Designing a minibinder against an Acinetobacter HicA toxin

The target was a HicA family toxin from Acinetobacter, part of a type II toxin-antitoxin system. Its binding site lay mostly on helices and combined a hydrophobic patch with several positively charged side chains.

Target sequence: MHSIKIISLLQSLGWICVRQTGSHNHFKHSEIKGLVTIPHPVQTLPKGTLKSIIRQAQIKIPLDMLMSKKGHKIDITTCCNRPL

Starting binder, 79 residues: SPSELVAIALERKLDRYIRIINYMRILRRNNEAGGGQEELEEDEELAGKSLEELAEMAMETSAEIMAIVAADDAAEASS

The predicted pose of the binder on its target:
């Protein structure tokens, strides 16, 4: 899995890149507590790294934003244009 | 190897989840804009599906991803 794909997914789910430290991109969500760190660019993320990202982002939970009417109208155009 | 097979399975399910999420985001934006036209419908599986149907597909895919993670965690604990 290329790191760009996972970053794109997180941004679509409302995660915001709040800091870049070298190759590491740090993401926060307004409703989900915690920090997700993604190494980028990486052509193939290791299995362990993928599993950690999946747990931290709580991918099984973001589905309420997909079923709710307007809870996530604020989209990715706000995320990466203003890193902090 | 078994570890590579797990990584391939995770990637396949994550790719599917990403496709569904991206399609839903575009479809939702187009519906709410009352005619905004972001054209990215090259997916035979997802075309014609409602937001509710797509959400159900996304939930199912998410559950499959978590099942793969849990199964791999159990396998690693056994070795």
């Amino acid at each position: 899995m290329h790191s760009i794909k996972i970053i794109s997914l997180l941004q679509s789910l409302g995660w915001i890149c709040v800091r870049q430290t070298g190759s590491h991109n740090h993401f926060k969500h307004s409703e989900i507590k915690g920090l997700v760190t993604i190494p980028h660019p990486v052509q193939t993320l290791p299995k362990g790294t993928l599993k950690s990202i999946i747990r931290q982002a709580q991918i099984k939970i973001p589905l309420d934003m997909l079923m709710s009417k307007k809870g996530h109208k604020i989209d990715i155009t706000t995320c990466c244009n203003r890193p902090l | 190897s078994p570890s590579e097979l797990v990584a391939i399975a995770l990637e396949r399910k994550l790719d599917r989840y990403i496709r569904i999420i991206n399609y839903m985001r575009i479809l939702r934006r187009n519906n709410e804009a009352g005619g905004g036209q972001e054209e990215l419908e090259e997916d035979e599986e997802l075309a014609g599906k409602s937001l509710e149907e797509l959400a159900e597909m996304a939930m199912e895919t998410s559950a499959e991803i978590m099942a793969i993670v849990a199964a791999d965690d159990a396998a690693e604990a056994s070795s």

The starting binder met the site with two helices. The first lay along target M1, K5, L9 and L13, while the second crossed target I54 and ended in acidic residues facing K47, K51 and R55. All structures and binding effects described here were computed rather than measured. Each design was made from, and compared with, the template, meaning the leading design at that point.

Design 1. L14Y with I21D was predicted to weaken binding severely. Both positions lay on the binder's first helix, where L14 had rested against target M1 and I54, and I21 against target L13. The variant could not be placed reliably on the target. A bulkier ring and a charge may each have suited this hydrophobic surface poorly, but their effects could not be separated.

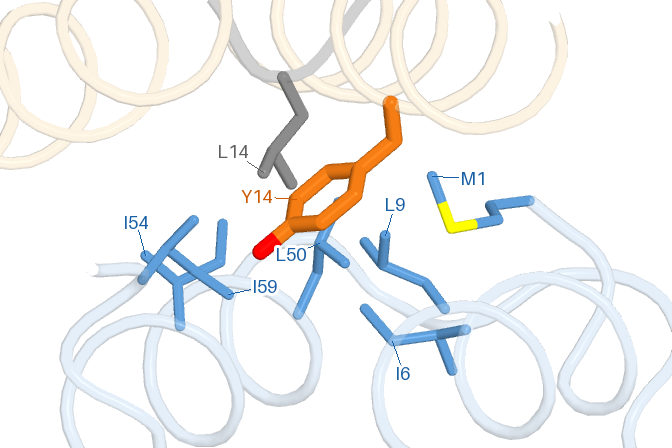
L14Y near target M1, I6, L9, L50, I54 and I59, with the old side chain in gray, the new one in orange and target residues in blue. These views use one predicted model apiece and draw its polar contacts as dashes; the text counts only contacts that most of the models share.

Design 2. D73E left the modelled interaction about as strong as before. On the binder's second helix, D73 had formed salt bridges with target K51 and R55. The longer glutamate kept only R55, while binder M66 gained contact with that same arginine. The starting design remained the template.

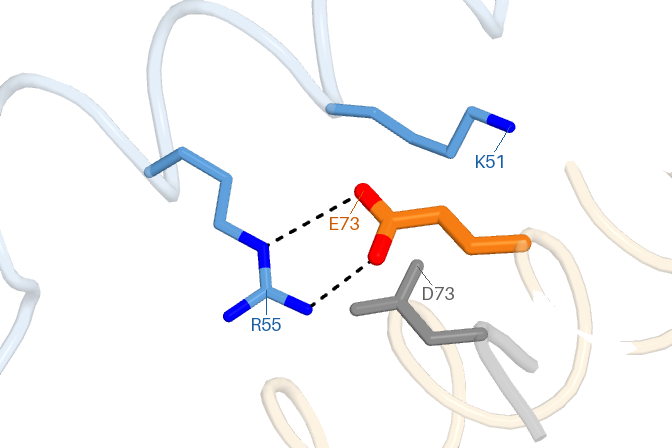
D73E beside target K51 and R55.

Design 3. Combining L14Y, M66I and D73V made the modelled interaction much weaker. Binder L14 and M66 had both touched target I54, and D73 had paired with target K51 and R55, which valine cannot do. No dependable binding arrangement emerged, so the new contacts were unknown and no single substitution could be blamed.

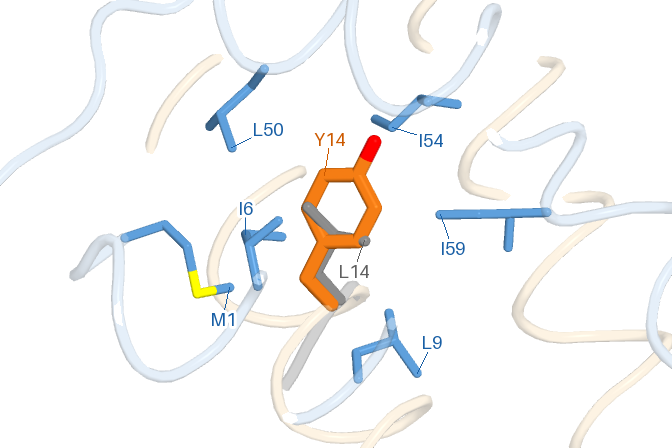
L14Y, with the variant overlaid on the earlier pose, near target M1, L50 and I54.

Design 4. Together, E32D, D72E and E76K were predicted to impair binding. Binder E72 preserved the salt bridges to target K47 and K51, but K76 lost those that E76 had made. Placing a positive charge near these lysines was a plausible cause. In the binder's loop, position 32 also gave up a glancing contact with target K73.

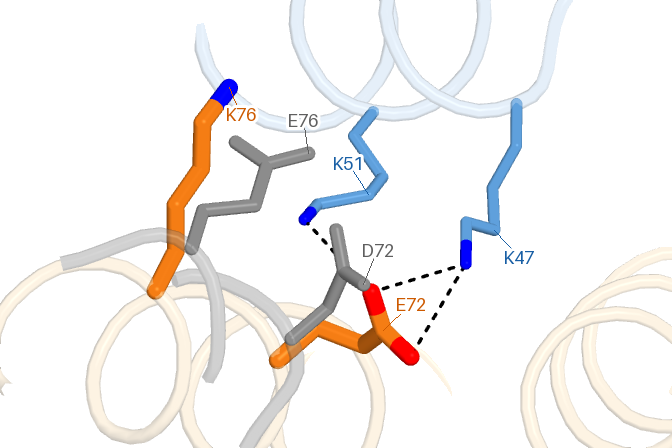
D72E and E76K with target K47 and K51.

Design 5. S3D, Y17F and E53Q had little net effect on predicted binding. Binder D3 replaced a hydrogen bond to target K47 with a salt bridge. F17 kept the tyrosine's contacts with target L9 and I59 and added L13, K60 and I61, while position 53 stayed clear of the target. The contacts did not explain why these additions brought no gain, and the template was unchanged.

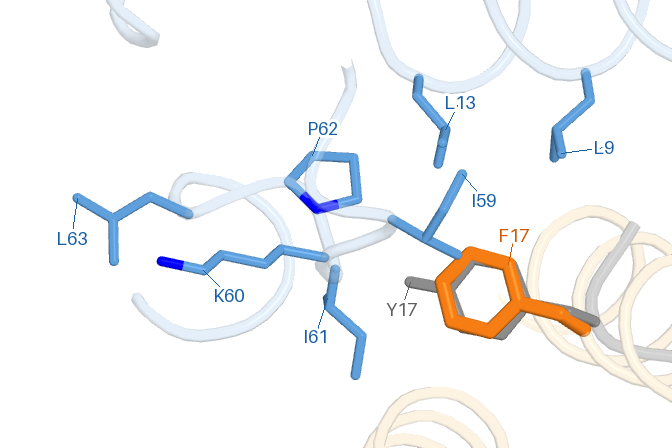
Y17F among target L9, L13, I59, K60 and I61.

Design 6. With Y17F and S62I, the modelled interaction again held roughly steady. Binder F17 added target L13 to its neighbors. On the second helix, I62 leaned against target I59 and K60 but could not make the serine's hydrogen bond to the I59 backbone. Hydrophobic gains may have offset the polar loss. Neither substitution was kept.

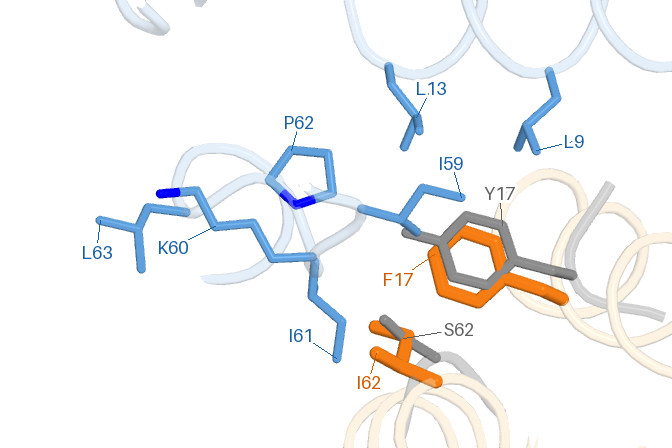
Y17F and S62I near target L9, L13, I59 and K60.

Design 7. R29H made no appreciable difference to predicted binding. Neither arginine nor histidine at this first-helix position engaged the target consistently, which probably explained the indifference. The template kept R29.

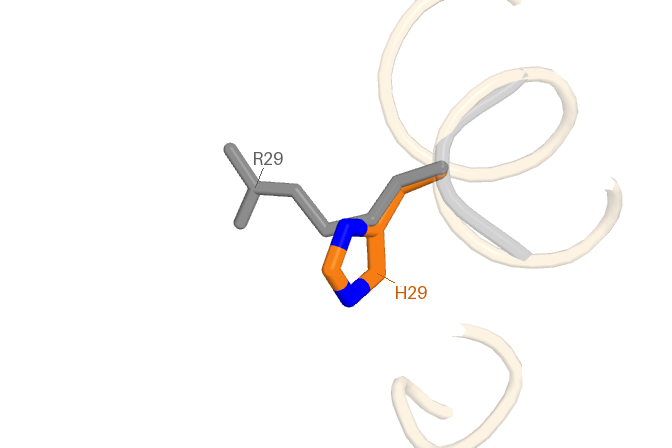
R29H, with the old binder overlaid on the new pose and no target residue close enough to draw.

Design 8. S3D, I18A and R25K were predicted to strengthen binding. Binder D3 formed a salt bridge with target K47. R25 had only grazed target S12, whereas K25 hydrogen-bonded to its backbone and also lay against M65. The small A18 gave up contact with target K5 and most of its contact with L9. Elsewhere, binder A7 reached target K47, L10 reached I54, and E11 paired with K5, suggesting that the first helix had settled differently. No substitution could be credited alone, and all three entered the new template.

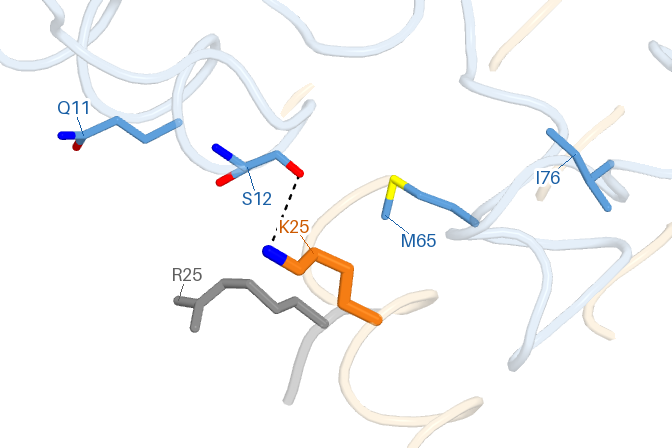
R25K near target Q11, S12 and M65.

Design 9. The modelled interaction got far weaker with D15Y and E76Y. Binder Y15 spread over target M1, K5 and L9 but lacked the aspartate's salt bridge to K5. Y76 touched and hydrogen-bonded to target K47, in place of salt bridges to K47 and K51. Aromatic contact apparently could not make up for charge pairing, though the two losses were not tested separately.

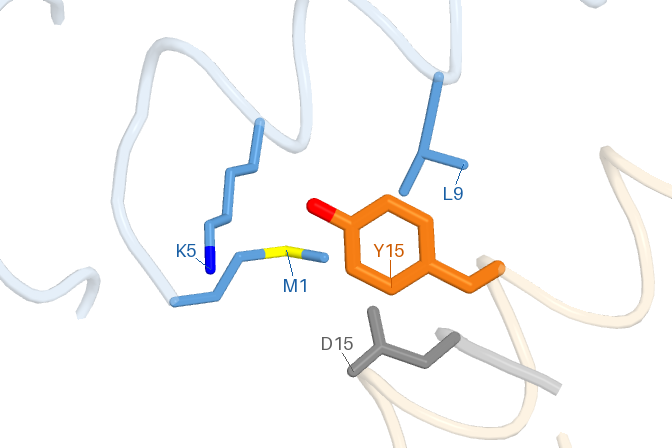
D15Y beside target M1, K5 and L9.

Design 10. L14Y with A55H was predicted to impair binding sharply. Binder Y14 kept the leucine's contacts with target M1, I6 and I54 and added L9 and I59, but binder A7 lost target K47 and Y17 lost L13. Position 55, on the second helix, merely brushed the target before and after. The larger ring may have pushed the first helix out of place. That fitted every L14Y design, although each carried other substitutions.

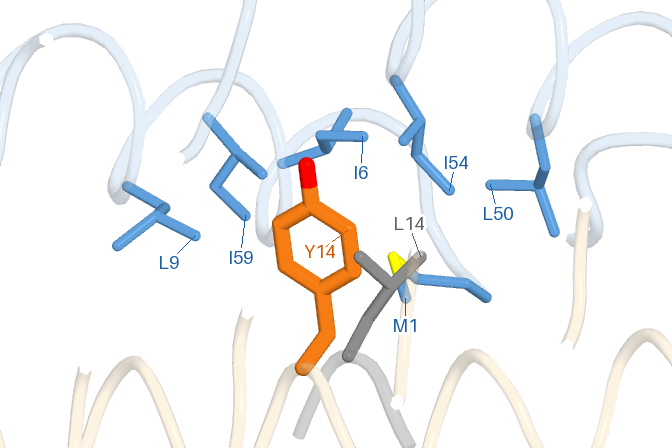
L14Y among target M1, I6, L9, I54 and I59.

Design 11. K25E left predicted binding essentially unchanged. The binder's glutamate stayed against target M65 but lost the lysine's contact and backbone hydrogen bond with S12. Since even a charge reversal was tolerated, that bond seemed to contribute little. K25 stayed in the template.

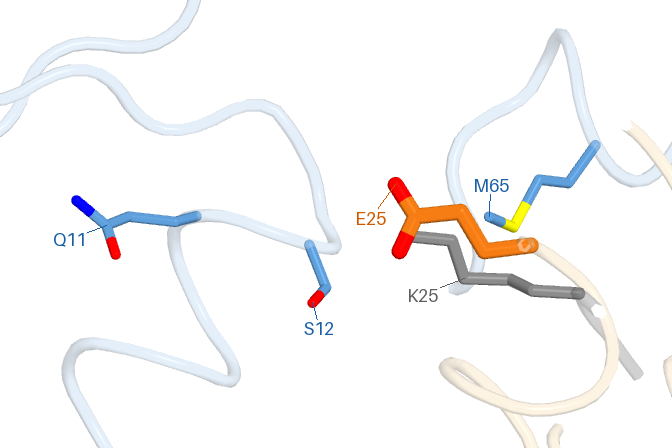
K25E near target Q11, S12 and M65.

Design 12. After E11G, the modelled interaction was much the same. Binder E11 had lain against target M1 and formed a salt bridge with K5. Glycine hardly reached M1, and binder L14 lost target I6. Binder D15 may have been partner enough for K5, but with no gain, the substitution was dropped.

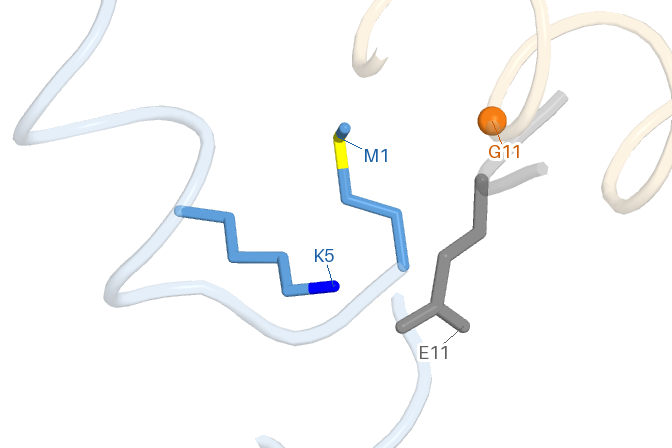
E11G beside target M1 and K5.

Design 13. E32D and I65R were predicted to weaken binding greatly. The binder's shorter D32 retained only a faint contact with target K69. R65 still touched target I54, as the isoleucine had, but binder V69 lost I54 and L14 lost I6. A long, charged side chain in the hydrophobic center was the likelier cause, though it was not isolated.

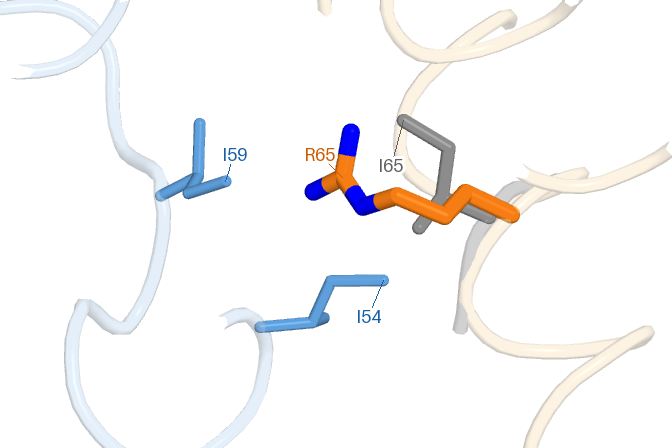
I65R near target I54 and I59, with the old binder overlaid on the new pose.

Design 14. E32M with D72Q gave a weaker modelled interaction. Binder M32 lost the glutamate's contact with target K69. The neutral Q72 hydrogen-bonded to target K47 and touched K51, but the salt bridges to both were gone. Lost charge pairing could explain the result, although every design that altered E32 had also fared worse, so a role for the loop remained possible.

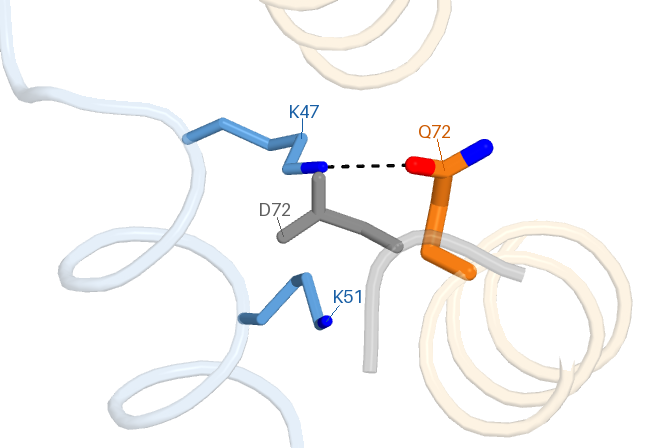
D72Q with target K47 and K51.

Design 15. Predicted binding hardly moved with K25A and R28M. Binder A25 no longer reached target S12 or M65. R28 had hydrogen-bonded to the backbone of target D64 and M65 and touched K69, whereas M28 settled against L66. The polar contacts at this end of the first helix appeared replaceable, but the template retained them.

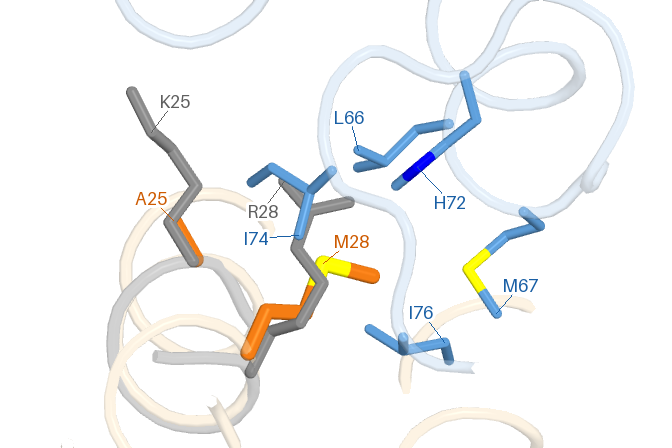
R28M and K25A near target L66, M67 and I74, with the old binder overlaid on the new pose.

Design 16. Y17F on its own was predicted to improve binding. The binder's ring stayed against target L9, L13, I59 and K60, while the hydrogen bonds to the K60 and I61 backbone disappeared. Binder L14 gained target I59, and M66 gained Q58 and I59. Removing the hydroxyl may have let the hydrophobic surfaces fit more closely. Designs 5 and 6 had shown no such benefit, so it seemed to depend on the accompanying residues. This design became the template.

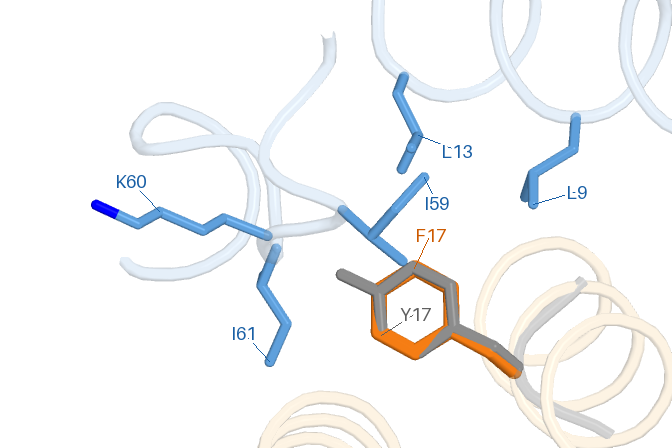
Y17F among target L9, L13, I59, K60 and I61, with the old binder overlaid on the new pose.

Design 17. The modelled interaction got stronger with E41P and M66Q. Binder Q66 traded the methionine's contacts with target I54, Q58 and I59 for a hydrogen bond to the Q58 backbone, a natural partner for an amide. Position 41 stayed away from the target, though proline might have stiffened the binder's loop. Either could have been responsible, and both were kept.

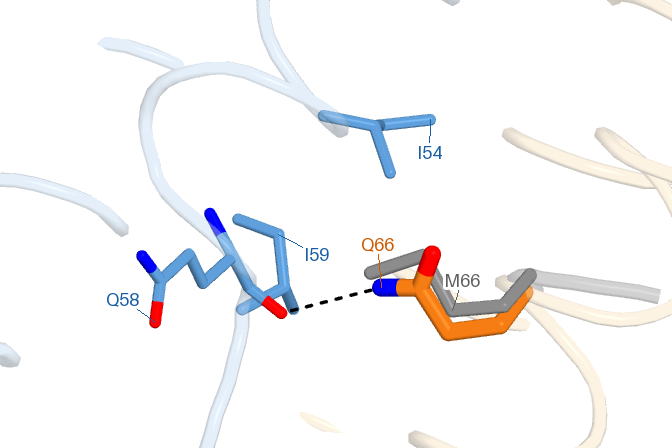
M66Q beside target I54, Q58 and I59.

Design 17 was the best overall, carrying S3D, Y17F, I18A, R25K, E41P and M66Q. Its predicted binding was far stronger than that of the starting design, and its interface was modelled with confidence.

Final binder: SPDELVAIALERKLDRFARIINYMKILRRNNEAGGGQEELPEDEELAGKSLEELAEMAMETSAEIQAIVAADDAAEASS

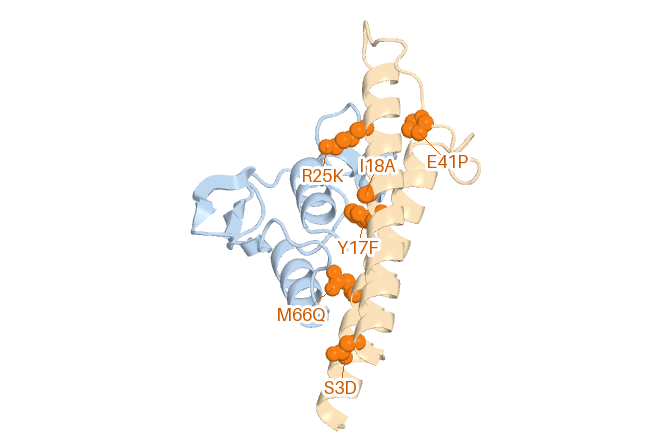
The final complex, with the target in pale blue, the binder in pale orange and side chains that differ from the start as orange spheres.

The predictions favored a hydrophobic center with acidic residues around it. Binder L10, L14, F17, I21, I65 and V69 covered the patch formed by target L9, L13, L50, I54 and I59, with phenylalanine preferred at 17 in the later template. Binder D3, D72, D73 and E76 paired with the cluster of target K47, K51 and R55, and D15 with target K5. Binder S62 and Q66 supplied hydrogen bonds to the target backbone at I59 and Q58, while positions 11, 25, 28 and 29 tolerated the changes tried.

The predictions argued against tyrosine at binder position 14, charge at 21 or 65, and removing the acids at 15, 72 or 76, with added caution about altering E32. These warnings all came from combined substitutions, so they were firmer as a pattern than for any single position.